# Designing a minibinder for a cupin domain-containing protein

The binder covers a patch of this cupin domain-containing protein where an exposed strand runs beside a helix. The binder, a 66-residue miniprotein, pairs its first strand with the target's strand and lays its own helix and the following loop alongside. All structures and binding outcomes here are computed, not measured.

Target sequence: MAQEYIKFNDTIIHQPDEFSESFASTSTNDSGRTQDGVAHNTFMFTVENFSFKATHMHPWESAQIMQMIVGQQRFKAHYFSPYYGAWRDDYFYVSQGSISAKTLELGAEDLTDLSFNMICINPL

Starting binder: QSYTLNFNRVQVDGQEVIEFELEVEGEDASEEEAREIMEAMLERFGLYPDRAPDKQVRARFRSRRS

Structure prediction before any mutation:
């Protein structure tokens, strides 16, 4: 089997140092506070979230990722899902993140950290 | 001195925009210097925020002191 790489919009991007799965769930009935001591029925949607962290990128690599995650409302990712136990494609958006630099001086650029969460648009 | 550019998707007047916030650590920076640094970082990413509220990308400054 060929080596798999994470891709954004079918393009291999700088591979992350961390790519950690978490889940977000939404209840449509949140009167779960119980004055009568009984949990109320809830309706939930669960989506995969991933924490993406990369370091030691060239400026063109970080710019490529930034343009995909903030320049568009959504992007396609090719990724390994621990939940599905397989590599798959789905659409994501980024709600927040950060990128750090020690200097922007020509020839001494040091873009050490890019960190963001990517949230799957489609529920499990 | 380190520069951290935070970004968030927010709703402004019913429009989704990306807000950028620059944090500068190590030394105090003037608001003018911080804005210049932020614009340089955004230009590297091909982003050119307009300060008009109807743009998809906007920028604000927040200095962090030790």
């Amino acid at each position: 089997m060929a080596q798999e790489y994470i891709k954004f919009n079918d393009t291999i991007i700088h591979q992350p140092d961390e790519f950690s799965e978490s889940f977000a769930s939404t209840s449509t009935n949140d009167s779960g506070r119980t004055q009568d001591g009984v949990a109320h029925n809830t309706f939930m949607f669960t989506v995969e979230n991933f924490s993406f962290k990369a370091t030691h990128m060239h400026p063109w690599e970080s710019a490529q990722i930034m343009q995909m995650i903030v320049g568009q409302q959504r992007f396609k990712a090719h990724y390994f899902s621990p939940y599905y136990g397989a590599w798959r494609d789905d659409y994501f958006y980024v709600s927040q993140g950060s990128i750090s630099a020690k200097t922007l001086e020509l020839g001494a650029e040091d873009l050490t950290d890019l960190s963001f969460n990517m949230i799957c648009i489609n529920p499990l | 001195q380190s520069y951290t550019l935070n970004f968030n998707r927010v709703q402004v007047d019913g429009q989704e925009v990306i807000e950028f916030e620059l944090e500068v650590e190590g030394e105090d920076a003037s608001e003018e210097e911080a804005r210049e640094i932020m614009e340089a970082m955004l230009e590297r990413f091909g982003l050119y925020p307009d300060r008009a509220p109807d743009k998809q990308v906007r920028a604000r400054f927040r200095s962090r002191r030790s």

Each candidate makes several swaps in the baseline, the best design so far. Swapped residues always belong to the binder.

## The paired strand and its neighbours

Problem: F7, on the first strand, packs between the target's helix (M66, I69, V70) and strand (Q96 to S98), also touching L114. A40, on the binder's helix, grazes target L104. Do F7->W and A40->Q make a better predicted binder?

Solution: Yes, and both enter the baseline. W7 keeps those contacts and adds target V94, while Q40 makes no steady contact. The larger ring probably fills the groove better, though its effect is not isolated.

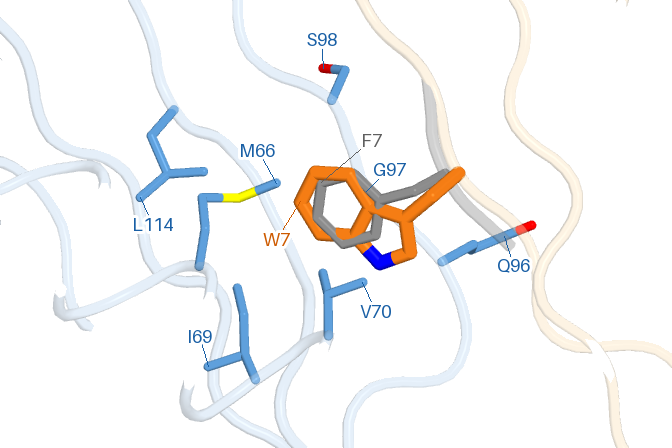
F7->W among target M66, I69, V70 and Q96 to S98, with the old side chain gray, the new one orange and target residues blue. These views use one predicted model apiece and draw its polar contacts as dashes; the text follows the consensus of the predictions, so the two can differ.

Problem: Second-strand I18 and F20 rest on target V70, and helix residue F45 covers target S62, A63, M66 and I99. Do I18->K, F20->Y and F45->S improve modelled binding?

Solution: No, this is a large regression, and the binder cannot be placed reliably. Making all three side chains more polar likely undermines a hydrophobic interface.

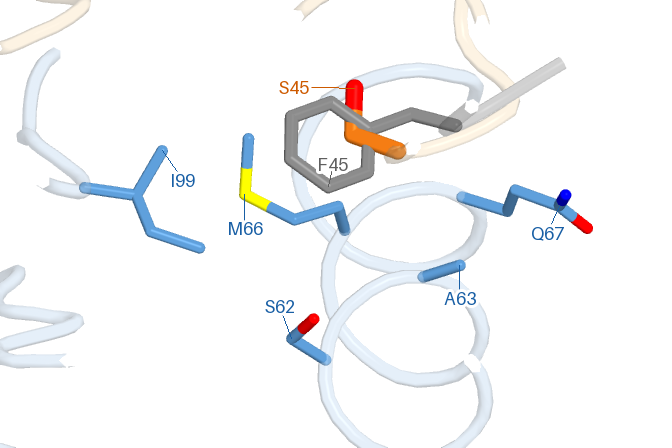
F45->S near target S62, A63, M66, Q67 and I99.

Problem: Strand residue N8 lies against target Q96, and helix residue I37 brushes target L104. With N8->H and I37->M, is the expected partner weaker or stronger?

Solution: Apparently neither, so the baseline stays. H8 keeps the Q96 contact and M37 reaches L104, while binder R44 stops packing against target E109.

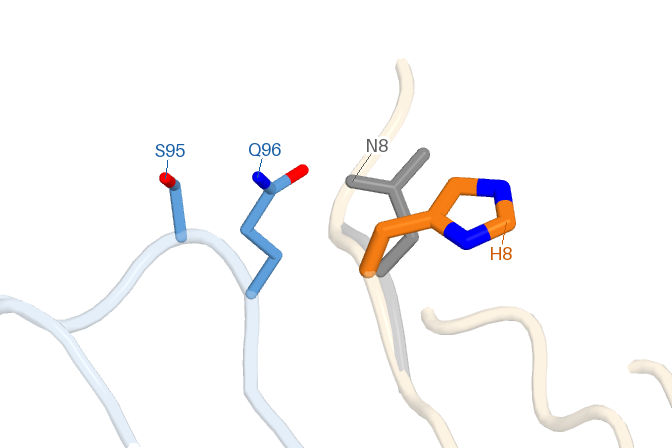
N8->H beside target S95 and Q96.

Problem: S2 and N6 skim the target's strand, N8 rests on target Q96, and loop residue K55 has no steady partner. Do S2->T, N6->R, N8->R and K55->Y make a better predicted binder?

Solution: Yes, and all four carry forward. The contacts hardly change and do not explain the gain.

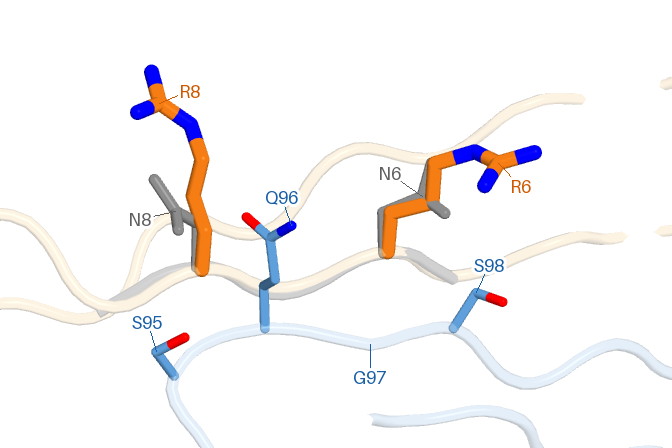
N8->R and N6->R along target S95 to S98.

Problem: T2 and R6 skim the target's strand, W7 fills the groove, and R8 meets target Q96. Does restoring the originals with T2->S, R6->N, W7->F and R8->N improve computed binding?

Solution: No, it regresses. F7 misses target V94, and N8 only grazes Q96. Looser packing at either position could be responsible.

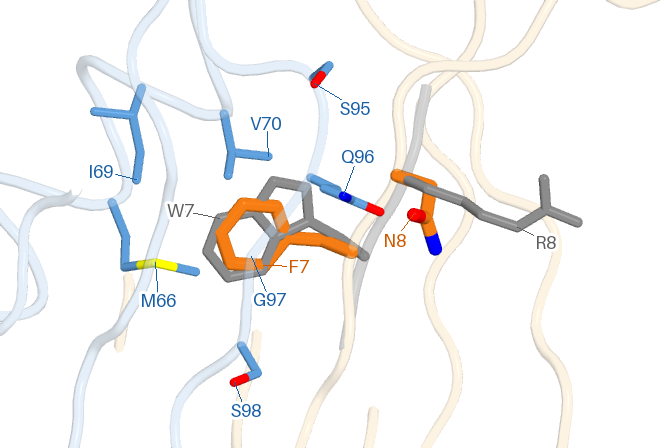
W7->F and R8->N near target M66, I69, V70 and S95 to S98.

## The helix face and the groove

Problem: On the binder's helix, Q40 brushes target L104 and M41 packs against it. Do Q40->E and M41->R give a weaker or stronger predicted partner?

Solution: Weaker, it appears. E40 has no steady contact, R41 scarcely reaches L104, and binder F45 loses target S62. Charged groups are probably poor company for this leucine.

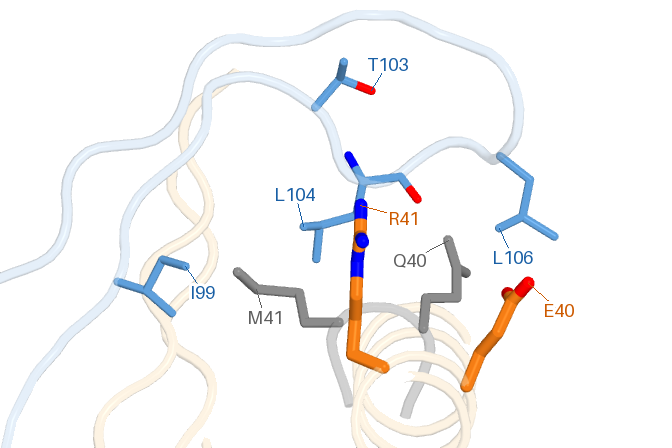
M41->R and Q40->E near target I99, T103, L104 and L106.

Problem: R6 skims target G97 and S98, W7 spans the groove, and I18 touches target V70. Do R6->K, W7->M and I18->N make a better binder in the model?

Solution: No, a worse one. N18 adds a hydrogen bond to the V70 backbone, but M7 loses target M66, I69 and S98. Slender methionine likely fills less of the space than a broad ring.

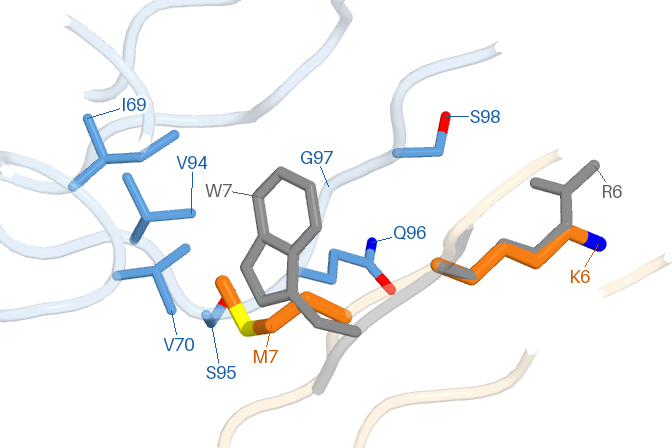
W7->M and R6->K near target I69, V70 and V94 to S98.

Problem: R6 skims the target's strand, while R8, F20 and R44 touch target Q96, V70 and L104, respectively. Do R6->K, R8->K, F20->L and R44->V improve predicted binding?

Solution: No; it is neither better nor worse, and the baseline stays. K8 still meets Q96, L20 lets go of V70, and V44 only grazes its neighbours. The contacts given up seem dispensable in this combination.

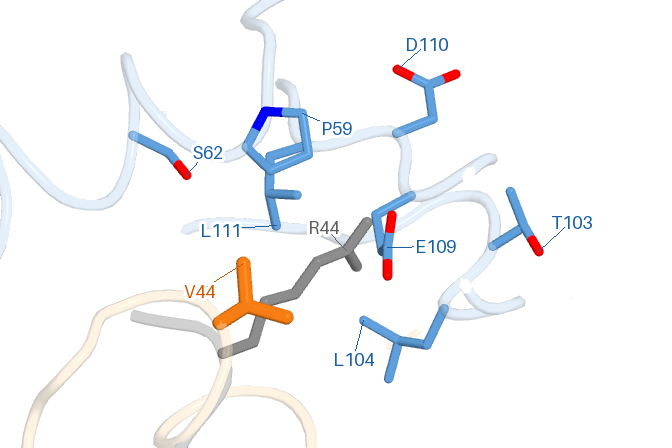
R44->V near target P59, L104, E109 and L111.

Problem: First-strand R9 pairs with target S95 and hydrogen-bonds to the backbone of target I69, V70, Q72 and V94. Second-strand E16 brushes target Q73, and loop residue A52 has no steady contact. With R9->K, E16->N and A52->L, is the modelled partner weaker or stronger?

Solution: Stronger, it appears, and this becomes the baseline. K9 gives up the V94 bond, keeps the others and packs against V70. N16 still brushes Q73, and L52 grazes target V70 and G71. Lysine's amine may suit the backbone carbonyls exposed where the target's helix ends, although no swap can be credited alone.

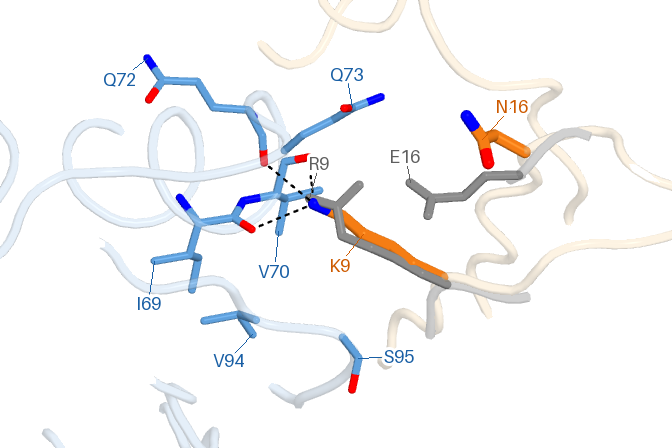
R9->K and E16->N near target I69, V70, Q72, Q73, V94 and S95.

## The loop and the flanking strand

Problem: K9 bonds to that helix end. In the binder's loop, G46 brushes target Q67, and L47 covers target M66, Q67 and V70. Do K9->W, G46->Q and L47->H make a better predicted binder?

Solution: No, a far worse one, with no trustworthy bound arrangement. Tryptophan presumably cannot reproduce lysine's hydrogen bonds, and replacing glycine may strain the loop.

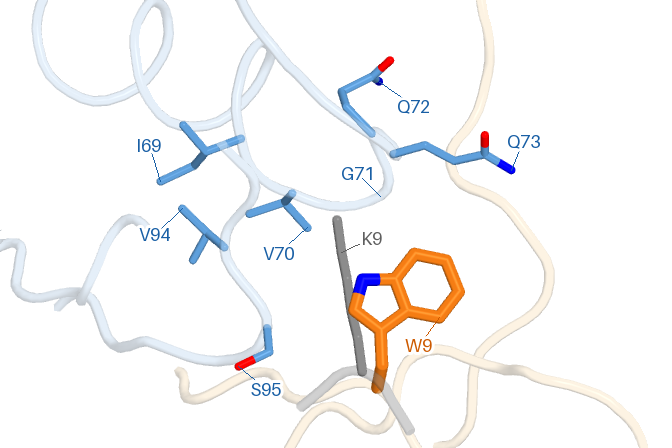
K9->W near target I69 to Q73, V94 and S95.

Problem: T4 hydrogen-bonds to target S100, while F45 and L47 cover the target's helix. Do T4->V, F45->R and L47->P improve computed binding?

Solution: No, they bring a large regression. V4 lacks the hydroxyl for that bond, R45 trades its packing for a hydrogen bond to target S62, and P47 keeps only Q67. Uncovering the hydrophobic patch is likely costly.

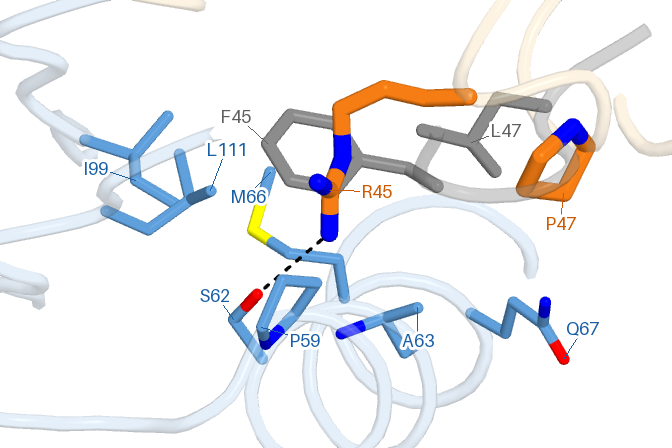
F45->R and L47->P near target S62, A63, M66, Q67 and I99.

Problem: Q1 brushes target A101 and K102, L5 and R6 pack on target I99 and S98, and Q40 grazes target L104. Do Q1->L, L5->D, R6->H and Q40->H give a weaker or stronger expected partner?

Solution: Much weaker, it appears, even though H40 packs against L104 and bonds to its backbone. L1 and H6 keep the old contacts. D5 retains strand pairing but loses the I99 packing, and its charge in nonpolar surroundings is a plausible cause.

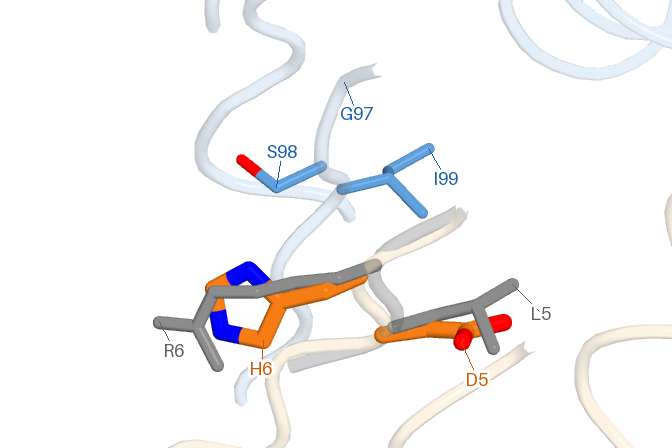
L5->D and R6->H along target G97, S98 and I99.

Problem: Y3 pairs with target A101 through the backbone. R44 forms a salt bridge with target E109 and bonds to the L104 backbone, while L52 grazes target V70 and G71. Do Y3->W, R44->A and L52->A make a better predicted binder?

Solution: No, a worse one. W3 keeps the pairing, but A44 merely brushes target A63, and binder L47 slips off target M66 and Q67. The two alanines may leave too little side chain to support the packing.

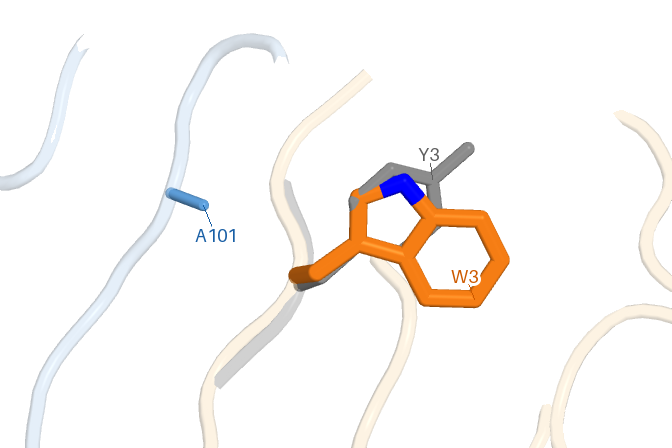
Y3->W beside target A101.

## Where the two helices meet

Problem: R6 touches target S98, F45 and L47 cover the target's helix, and Y55 rests on target Q73. Do R6->Q, F45->M, L47->I and Y55->T improve modelled binding?

Solution: No; it is about the same, so the baseline stays. Q6 keeps S98 and T55 leaves Q73. M45 still covers target A63, M66 and I99, and I47 covers M66 and V70, suggesting that other sizeable hydrophobic residues can serve here.

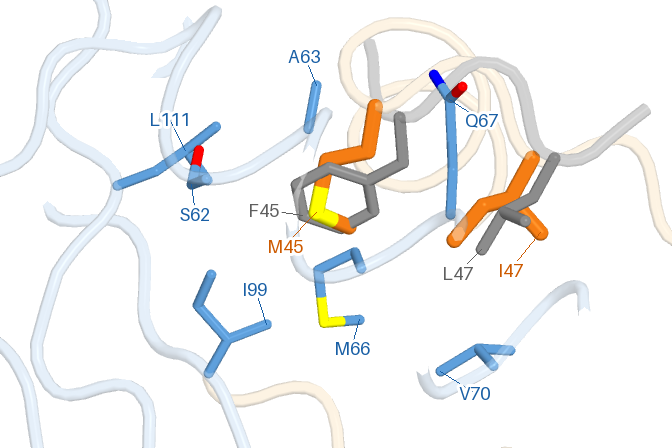
F45->M and L47->I near target A63, M66, V70 and I99.

Problem: R6 lies on target S98, R44 bonds to target E109 and L104, and loop residue D50 has no steady contact. With R6->S, R44->L and D50->E, is the predicted partner weaker or stronger?

Solution: Stronger, it appears, and all three are kept. S6 retains S98 and E50 remains free. L44 gives up the polar bonds and packs on target P59, while binder Q40 settles against L104. Nonpolar contact may be worth more here than an exposed salt bridge.

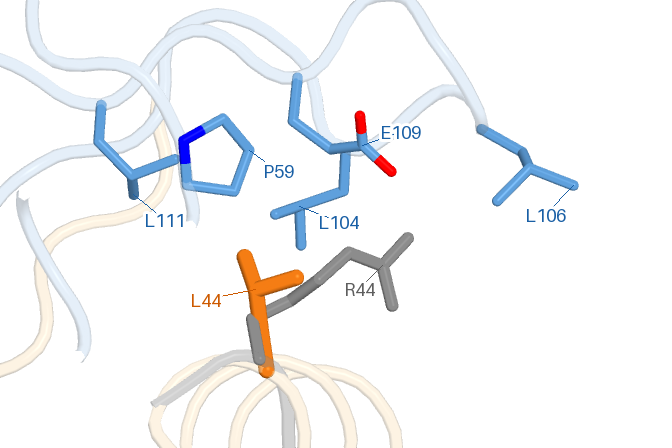
R44->L near target P59, L104, E109 and L111.

Problem: L44 touches target P59, F45 reaches from the target's helix to I99 and L111, and L52 and Y55 graze target V70 and Q73, respectively. Do L44->V, F45->Y, L52->F and Y55->R make a better computed binder?

Solution: No, a worse one. F52 packs on V70, but V44 scarcely reaches P59, Y45 loses L111, and R55 leaves Q73. Valine may be too short to match leucine, or tyrosine's hydroxyl may fit poorly.

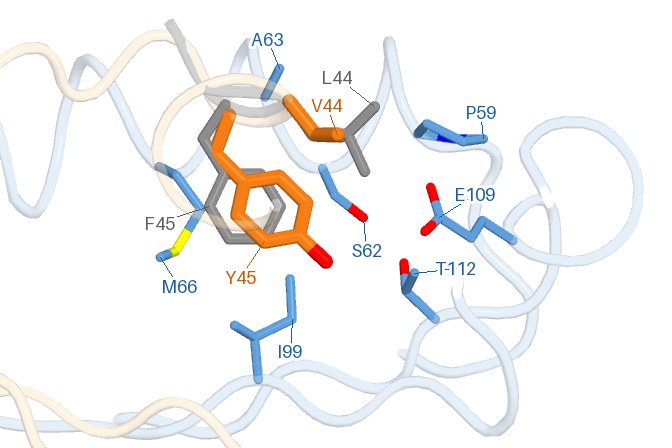
F45->Y and L44->V near target P59, S62, A63, M66 and I99.

## What this target wants

The best design is the candidate that adds R6->S, R44->L and D50->E. It is predicted to bind far better than the start, with a confidently modelled interface.

Final binder: QTYTLSWRKVQVDGQNVIEFELEVEGEDASEEEAREIMEQMLELFGLYPERLPDYQVRARFRSRRS

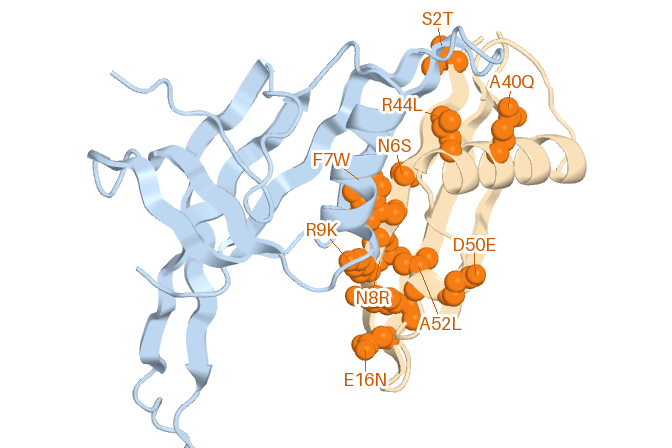
The final complex, with the target pale blue, the binder pale orange and side chains that differ from the start as orange spheres.

Because swaps come in groups, preferences at single positions are inferences. The predictions favor a binder strand paired with target S95 to A101, carrying tryptophan at position 7 to fill the groove and lysine at 9 to meet the helix-end backbone. They also favor keeping threonine at 4 for target S100 and leucine at 5, whereas position 6 accepts varied polar residues.

On the binder's helix and loop, the predictions favor hydrophobic side chains: methionine at 41 against target L104, leucine at 44 against P59, phenylalanine or methionine at 45 over M66 and I99, and leucine or isoleucine at 47 over V70. They weigh against charge at 5, 41 or 45, a smaller side chain at 7, a bulky ring at 9, serine at 45, and proline or histidine at 47.